# Mutating a nanobody against an actinomycete response regulatory domain

The target, from an Actinomycetes response regulatory domain-containing protein: MPRRSFSDTLERVKPPDHRCLIVDDSSAFCLAARSVLESAGMTVVGTASTLATAVQAARSSHPDLILVDIDLGGESGFDVVEALHEDDPRLTMVLVSTHDEEDFADMVEASSAIGFLPKFELSADRILQIMSRNGDGA

The starting nanobody: DVQLVESGGGVVQPGGSLRLSCVASGYTYSIAVVGWYRQAPGKEREKVAHIYRTGSTDYADSAKGRFTISRDESKNTVYLQMNSLRPEDTAAYYCRAFSFSYIRSYWGQGTLVTVSS

Backbone model:
């Protein structure tokens, strides 16, 4: 969208319409997360439940945002984040969990994810806040 | 489990250099990140540097330009080369290893660095 005059900036540039991949082994969570994100104007381009299928899905659907559950039933979401980052370092990834952020803060900082979000706090606004505070759009 | 043993600490004059070593043993194949942290008296532990399995590195602002983290995989050893040392670098230095697969980290017992004139 071309930039408008100052009088037109009250609404501001709308957030980008993110293409989101959800990596979680819970079908119920994937369905709920899709509903939340799509209601806010994001596009969920797919879901995956394992490291291998997450890498495959990222390559085929070209997401710009990936939500990764820390506990994937036998695999670690941290391993998924690092595998995706190795494949494409420009990917924006947010770790999610039913646990509080303080349980994982140092691990998240050491990982290639840009942040963490408890699943009960999942919203497009919270994701956009994480993205803007980390400066990943710069 | 993973065990980490640090060495190389000591007393050095301002402007001097030290090289710290961290030797890892046990289930080291699961280790994705190794780092150095430090704790000065009365302060919280803080990150100094991380080195990733890929070889990428990350430094705290206070360490950039003066410290270098590196790895010798054949010896399961991570080094911290510290140059241009200052009195404010005086701290206990700890090695820390992160296992992303097991979602935990491990600490060494530390090695003391004292920078004094």

The site combined the target's helical residues Phe78, Asp79, Glu82, Asp103, Phe104, Asp106, Met107, Glu109 and Ala110 with loop residues Ile70, Asp71, Ser76, His99 and Ser111, a mix of hydrophobic and acidic surface. The starting nanobody met it mainly through CDR3, with help from CDR2. Numbering runs sequentially along each chain and follows no antibody scheme.

All structures here were computed, and every effect came from comparing modelled interfaces rather than from measurement.

## 1. Binder position 98

Glutamate in place of Phe98, in CDR3, was predicted to destabilize the complex severely. The ring had rested against the target's Asp106, Met107 and Ala110, whereas the mutant had no reliable docked position. Trading hydrophobic surface for a negative charge beside Asp106 was probably costly on both counts.

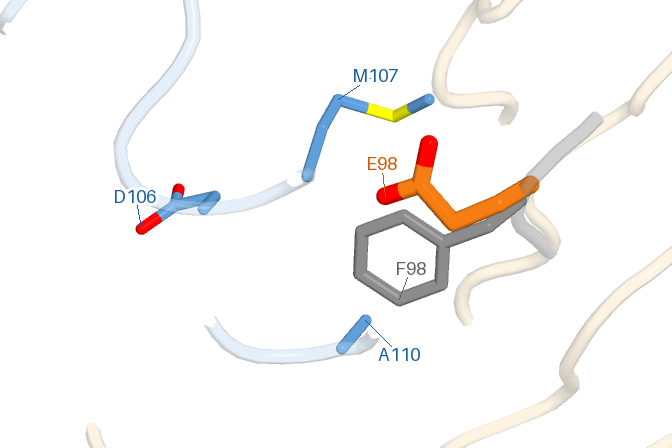
Glutamate in place of Phe98, overlaid on the earlier pose near target Asp106, Met107 and Ala110, with the old side chain gray, the new one orange and target residues blue. In every panel, a dashed line is a polar contact in that particular model; the text follows the consensus of the predictions, so the two can differ.

## 2. Binder position 100

Alanine in place of Phe100 made a far poorer predicted binder. This CDR3 residue had packed against the target's Phe78, Glu82, Met107, Ala110 and Ser111, while its backbone hydrogen-bonded to Ser76. With alanine, no convincing complex emerged, presumably because a methyl group left that space largely empty.

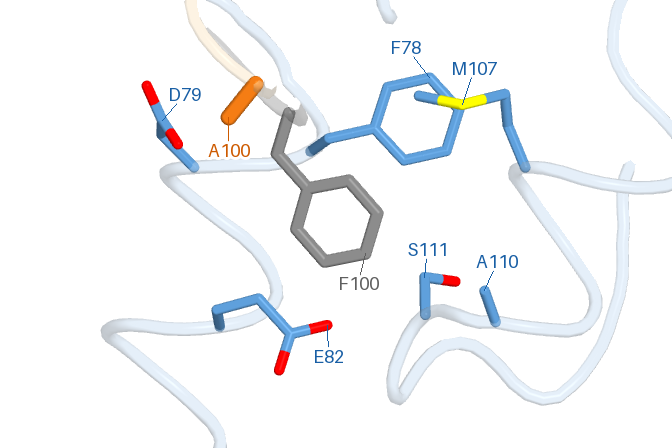
Alanine in place of Phe100, overlaid on the earlier pose among target Phe78, Glu82, Met107 and Ala110.

## 3. Binder position 98

Leucine in place of Phe98 came out behind in the prediction. It kept the target's Met107 but lost Asp106 and Ala110, and the binder's His50 also left Ala110. Leucine apparently preserved some hydrophobic contact without matching the ring's reach.

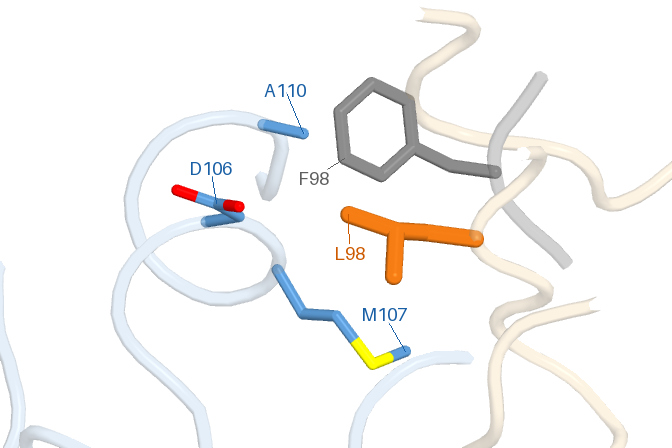
Leucine in place of Phe98, with target Asp106, Met107 and Ala110.

## 4. Binder position 100

Isoleucine in place of Phe100 was predicted to impair binding greatly. The ring's broad contact around the target's Phe78 and Met107 gave way to an uncertain placement of the nanobody. Hydrophobicity alone seemed insufficient, perhaps because isoleucine is shorter and branches close to the backbone.

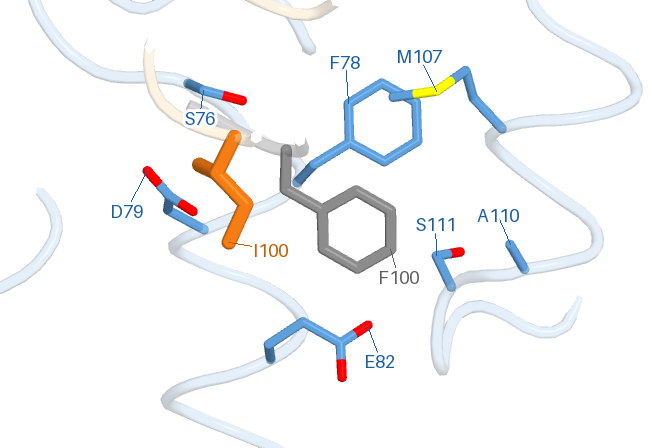
Isoleucine in place of Phe100, overlaid on the earlier pose near target Ser76, Phe78, Glu82 and Met107.

## 5. Binder positions 29, 52 and 98

This mutant combined serine in place of Tyr29, leucine in place of Tyr52 and arginine in place of Phe98. It was a better predicted binder, and all three mutations were carried into the running best.

Position 29, in CDR1, had no consistent target contact before or after. In CDR2, Tyr52's hydrogen bond to the target's Ala110 backbone was replaced by Leu52 packing against Glu109 and Ala110. Arg98 left Ala110 but still lay against Asp106 and Met107, adding a salt bridge to Asp106 and a hydrogen bond to the Asp103 backbone.

Elsewhere on the binder, Val33 gained packing with Asp106 and Met107, Arg53 paired with Glu82, His50 lost Ala110, and Arg96 gave up its packing and salt bridge with Asp106. Arginine looked well suited to this acidic edge, but the comparison could not apportion credit among the mutations.

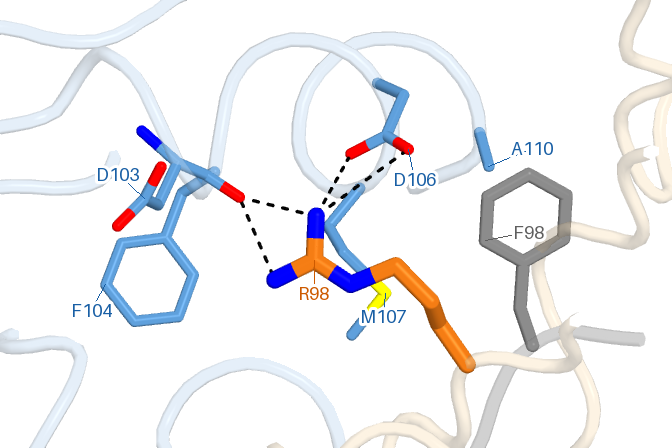
Arginine in place of Phe98, with target Asp103, Phe104, Asp106, Met107 and Ala110.

## 6. Binder position 101

With glycine in place of Ser101, the mutant fell far behind in the prediction and had no dependable pose. This CDR3 serine had hydrogen-bonded to the target's Asp79. Glycine removed the hydroxyl, but it also frees the backbone, which may have loosened the loop right beside Phe100.

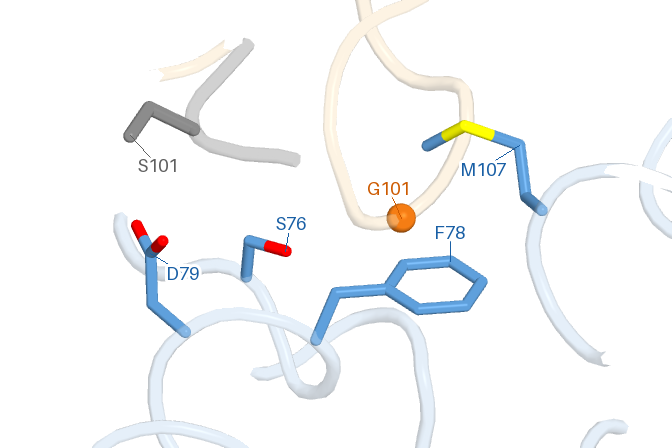
Glycine in place of Ser101, overlaid on the earlier pose near target Ser76, Phe78 and Asp79.

## 7. Binder position 96

Aspartate in place of Arg96 was predicted to destabilize the complex. By then this CDR3 arginine only grazed the target's Asp106, and aspartate made no lasting contact. New packing by the binder's Ala32 on Met107 and Ile103 on Phe78 did not compensate. Reversing a charge near an acidic surface was the likely problem.

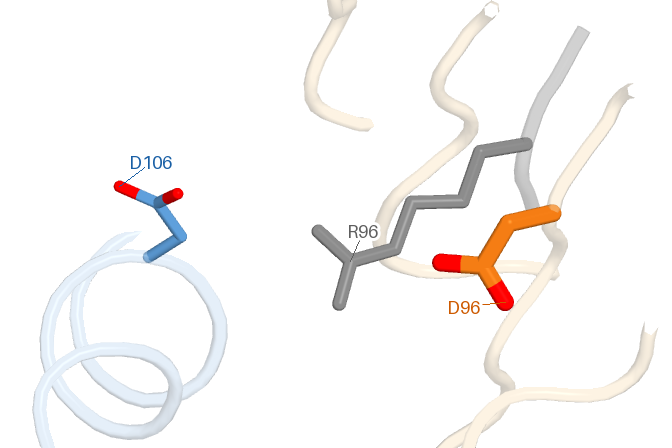
Aspartate in place of Arg96, with target Asp106.

## 8. Binder position 103

Arginine in place of Ile103 gave a much poorer predicted binder. The CDR3 isoleucine had nestled against the target's Ile70, Ser76 and Phe104, and the mutant could not be docked with confidence. A long, charged side chain probably fitted badly into this mostly hydrophobic spot, despite the acids nearby.

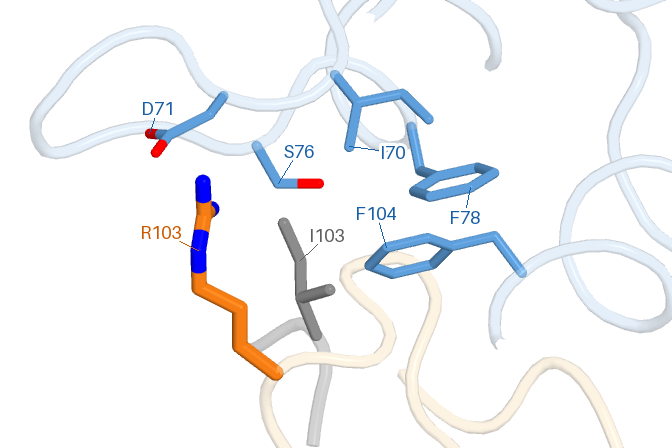
Arginine in place of Ile103, overlaid on the earlier pose near target Ile70, Asp71, Ser76 and Phe104.

## 9. Binder position 98

Glutamate in place of Arg98 was predicted to impair binding heavily. The bonds to the target's Asp106 and Asp103 disappeared, leaving only a faint touch on Met107. The binder's Val33 lost Met107 and Leu52 lost Ala110, although Ala32 gained Met107. As in the first mutant, repulsion from Asp106 was a plausible cause.

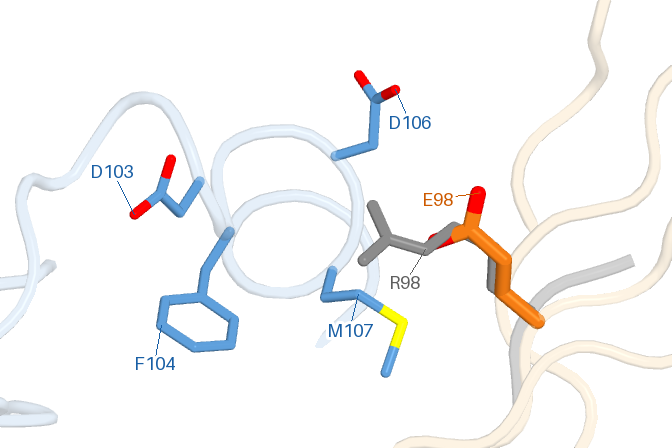
Glutamate in place of Arg98, with target Asp103, Phe104, Asp106 and Met107.

## 10. Binder position 102

Serine in place of Tyr102, in CDR3, came out ahead in the prediction and joined the running best. The tyrosine had made no steady contact, and serine merely brushed the target's Ser76. The binder's Ala32 gained packing on Met107, while Ser101 lost its hydrogen bond to Asp79.

These contacts did not clearly explain the gain. They did suggest that the Asp79 bond was dispensable, making loop flexibility the likelier problem with glycine at 101.

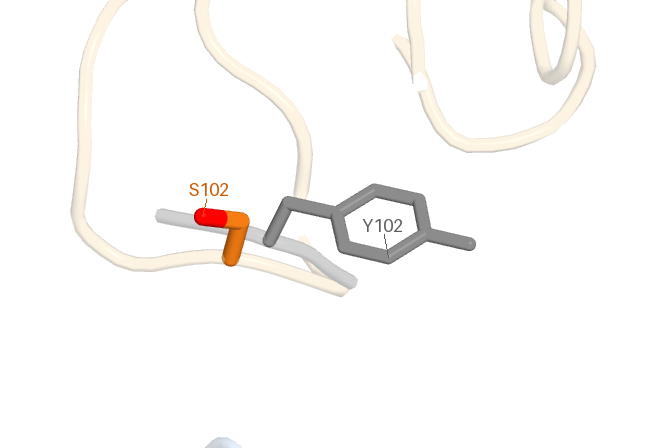
Serine in place of Tyr102, with no target residue close enough to be drawn.

## 11. Binder position 33

Leucine in place of Val33, in CDR1, was a poorer predicted binder. Both side chains packed against the target's Asp106 and Met107, and the binder's Ser101 even regained its bond to Asp79. The contacts offered no explanation, though the larger leucine may have crowded the interface.

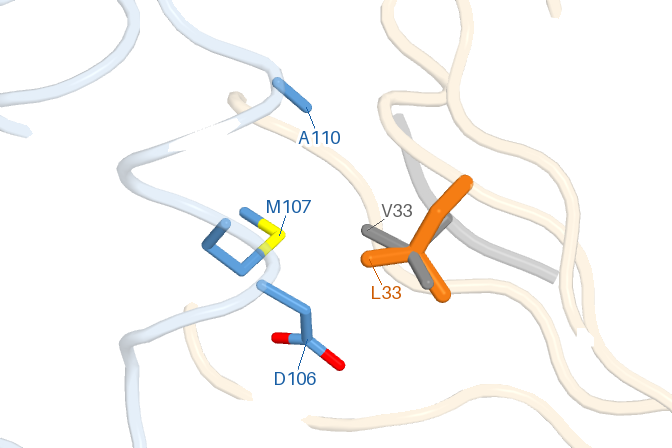
Leucine in place of Val33, with target Asp106, Met107 and Ala110.

## 12. Binder position 98

Restoring phenylalanine in place of Arg98 was predicted to destabilize the complex substantially. The ring packed on the target's Asp106 and Met107 but could not replace arginine's salt bridge or hydrogen bond, and the nanobody shifted. Its Ala32 and Val33 lost their packing, Arg96 paired with Asp106 again, and Lys47 paired with Glu109, while its Asp58 came unfavorably close to that same glutamate.

This reversal isolated one mutation from mutant 5, showing that the prediction depended on Arg98 in this background.

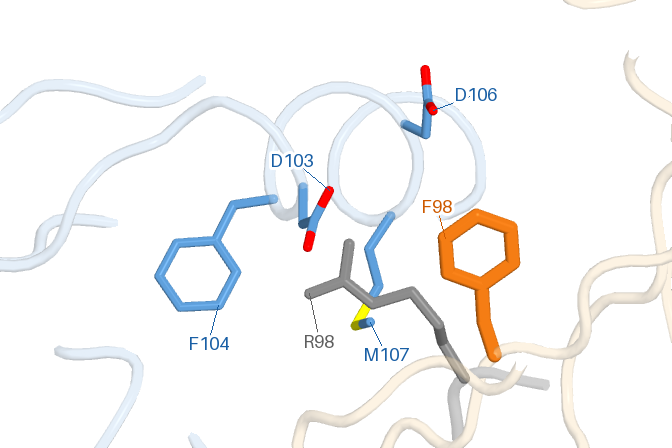
Phenylalanine in place of Arg98, with target Asp103, Phe104, Asp106 and Met107.

## 13. Binder position 54

Serine in place of Thr54, in CDR2, was predicted to improve binding, and this mutant became the running best. Threonine had scarcely reached the target's Ala110, and serine had no regular contact. The binder's Arg53 also lost its salt bridge to Glu82, so the contacts left the improvement unexplained.

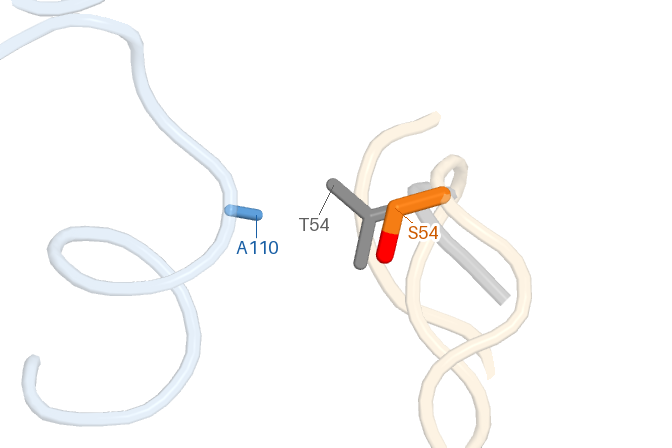
Serine in place of Thr54, with target Ala110.

## 14. Binder position 98

Methionine in place of Arg98 came out far behind in the prediction. It still packed on the target's Met107 but lost the bonds to Asp103 and Asp106. The binder's Lys47 picked up Asp106, while Ala32 left Met107 and Phe100 lost a backbone-to-backbone hydrogen bond it had acquired with Asp79. A long, flexible side chain was apparently not enough without arginine's charged tip.

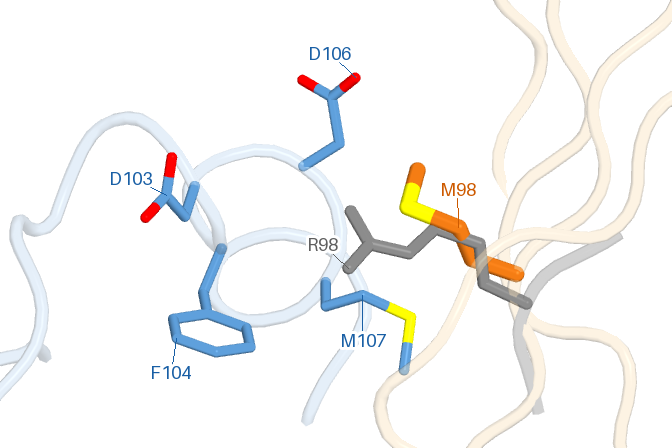
Methionine in place of Arg98, with target Asp103, Phe104, Asp106 and Met107.

## 15. Binder positions 33, 98 and 102

Together, arginine in place of Val33, tyrosine in place of Arg98 and aspartate in place of Ser102 were predicted to impair binding severely. No trustworthy pose remained. Val33 and Arg98 had both engaged the target's Asp106 and Met107, and Ser102 had lightly touched Ser76. Crowding at 33, loss of the salt bridge at 98 and an added acid at 102 could each have contributed, but none could be singled out.

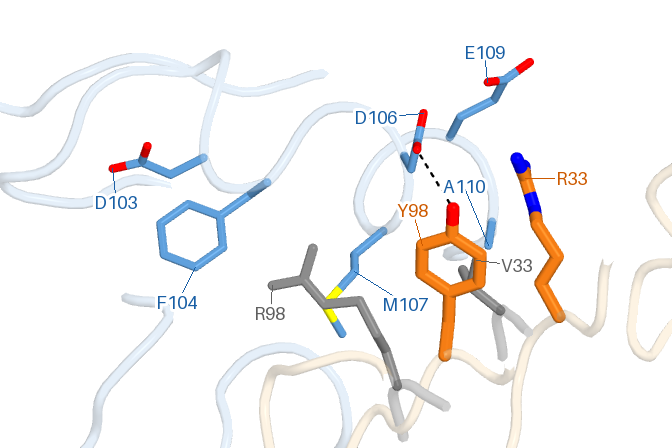
Tyrosine in place of Arg98 and arginine in place of Val33, with target Asp103, Asp106, Met107 and Glu109.

## 16. Binder position 98

Glutamine in place of Arg98 yielded a poorer predicted binder, though the drop was smaller than with methionine. It likewise kept only the target's Met107, with the same changes at the binder's Lys47, Ala32 and Phe100. Here, however, the binder's Arg53 bonded to Glu82 and the Ala110 backbone, which may have softened the loss. A neutral amide did not appear to replace the positive charge.

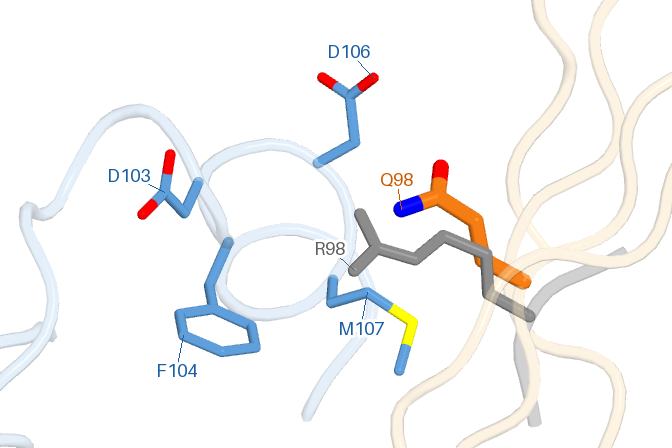
Glutamine in place of Arg98, with target Asp103, Phe104, Asp106 and Met107.

## 17. Binder position 100

Leucine in place of Phe100 was predicted to destabilize the complex. It kept the backbone hydrogen bonds to the target's Ser76 and Asp79 and the packing on Phe78 and Glu82, but lost Met107, Ala110 and Ser111. New bonds from the binder's Arg53 to Glu82 and the Ala110 backbone did not make up for this. Unlike alanine and isoleucine in the starting background, leucine retained a pose, yet it seemed too small to span the pocket.

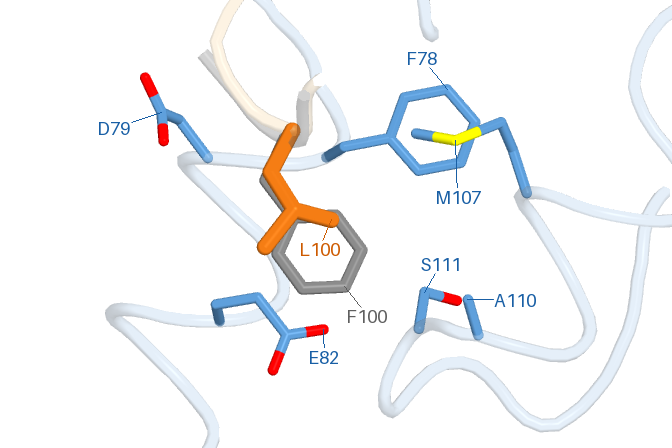
Leucine in place of Phe100, with target Phe78, Glu82, Met107, Ala110 and Ser111.

## What this target wants from a binder

The overall best was mutant 13, carrying Ser29, Leu52, Ser54, Arg98 and Ser102. It was a far better predicted binder than the start, with a confidently modelled interface.

Its sequence: DVQLVESGGGVVQPGGSLRLSCVASGYTSSIAVVGWYRQAPGKEREKVAHILRSGSTDYADSAKGRFTISRDESKNTVYLQMNSLRPEDTAAYYCRARSFSSIRSYWGQGTLVTVSS

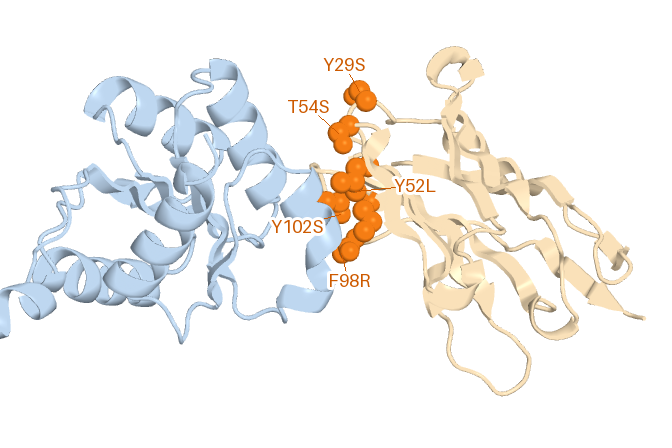
The final complex, with the target pale blue, the binder pale orange and side chains that differ from the start as orange spheres.

The predictions favored an interface carried by CDR3. Binder position 100 preferred phenylalanine, spanning the target's surface from Phe78 to Met107 and Ala110. Position 98 preferred arginine, which combined packing on Met107 with a salt bridge to Asp106 and a hydrogen bond to the Asp103 backbone. Position 103 suited the hydrophobic isoleucine, which finished against the target's Ile70, Asp71 and Phe104.

Around that core, the binder's small Ala32 and Val33 lay against Met107, and Leu52 covered Glu109 and Ala110, although its own benefit was never isolated. Serine was favored over the original residues at 54 and 102, despite little target contact.

The predictions argued against acids at binder positions 96 and 98, neutral replacements for Arg98, smaller aliphatic residues at 100, glycine at 101, arginine at 103 and extra bulk at 33. Salt bridges gained elsewhere did not make up for weakening Arg98's or Phe100's contacts.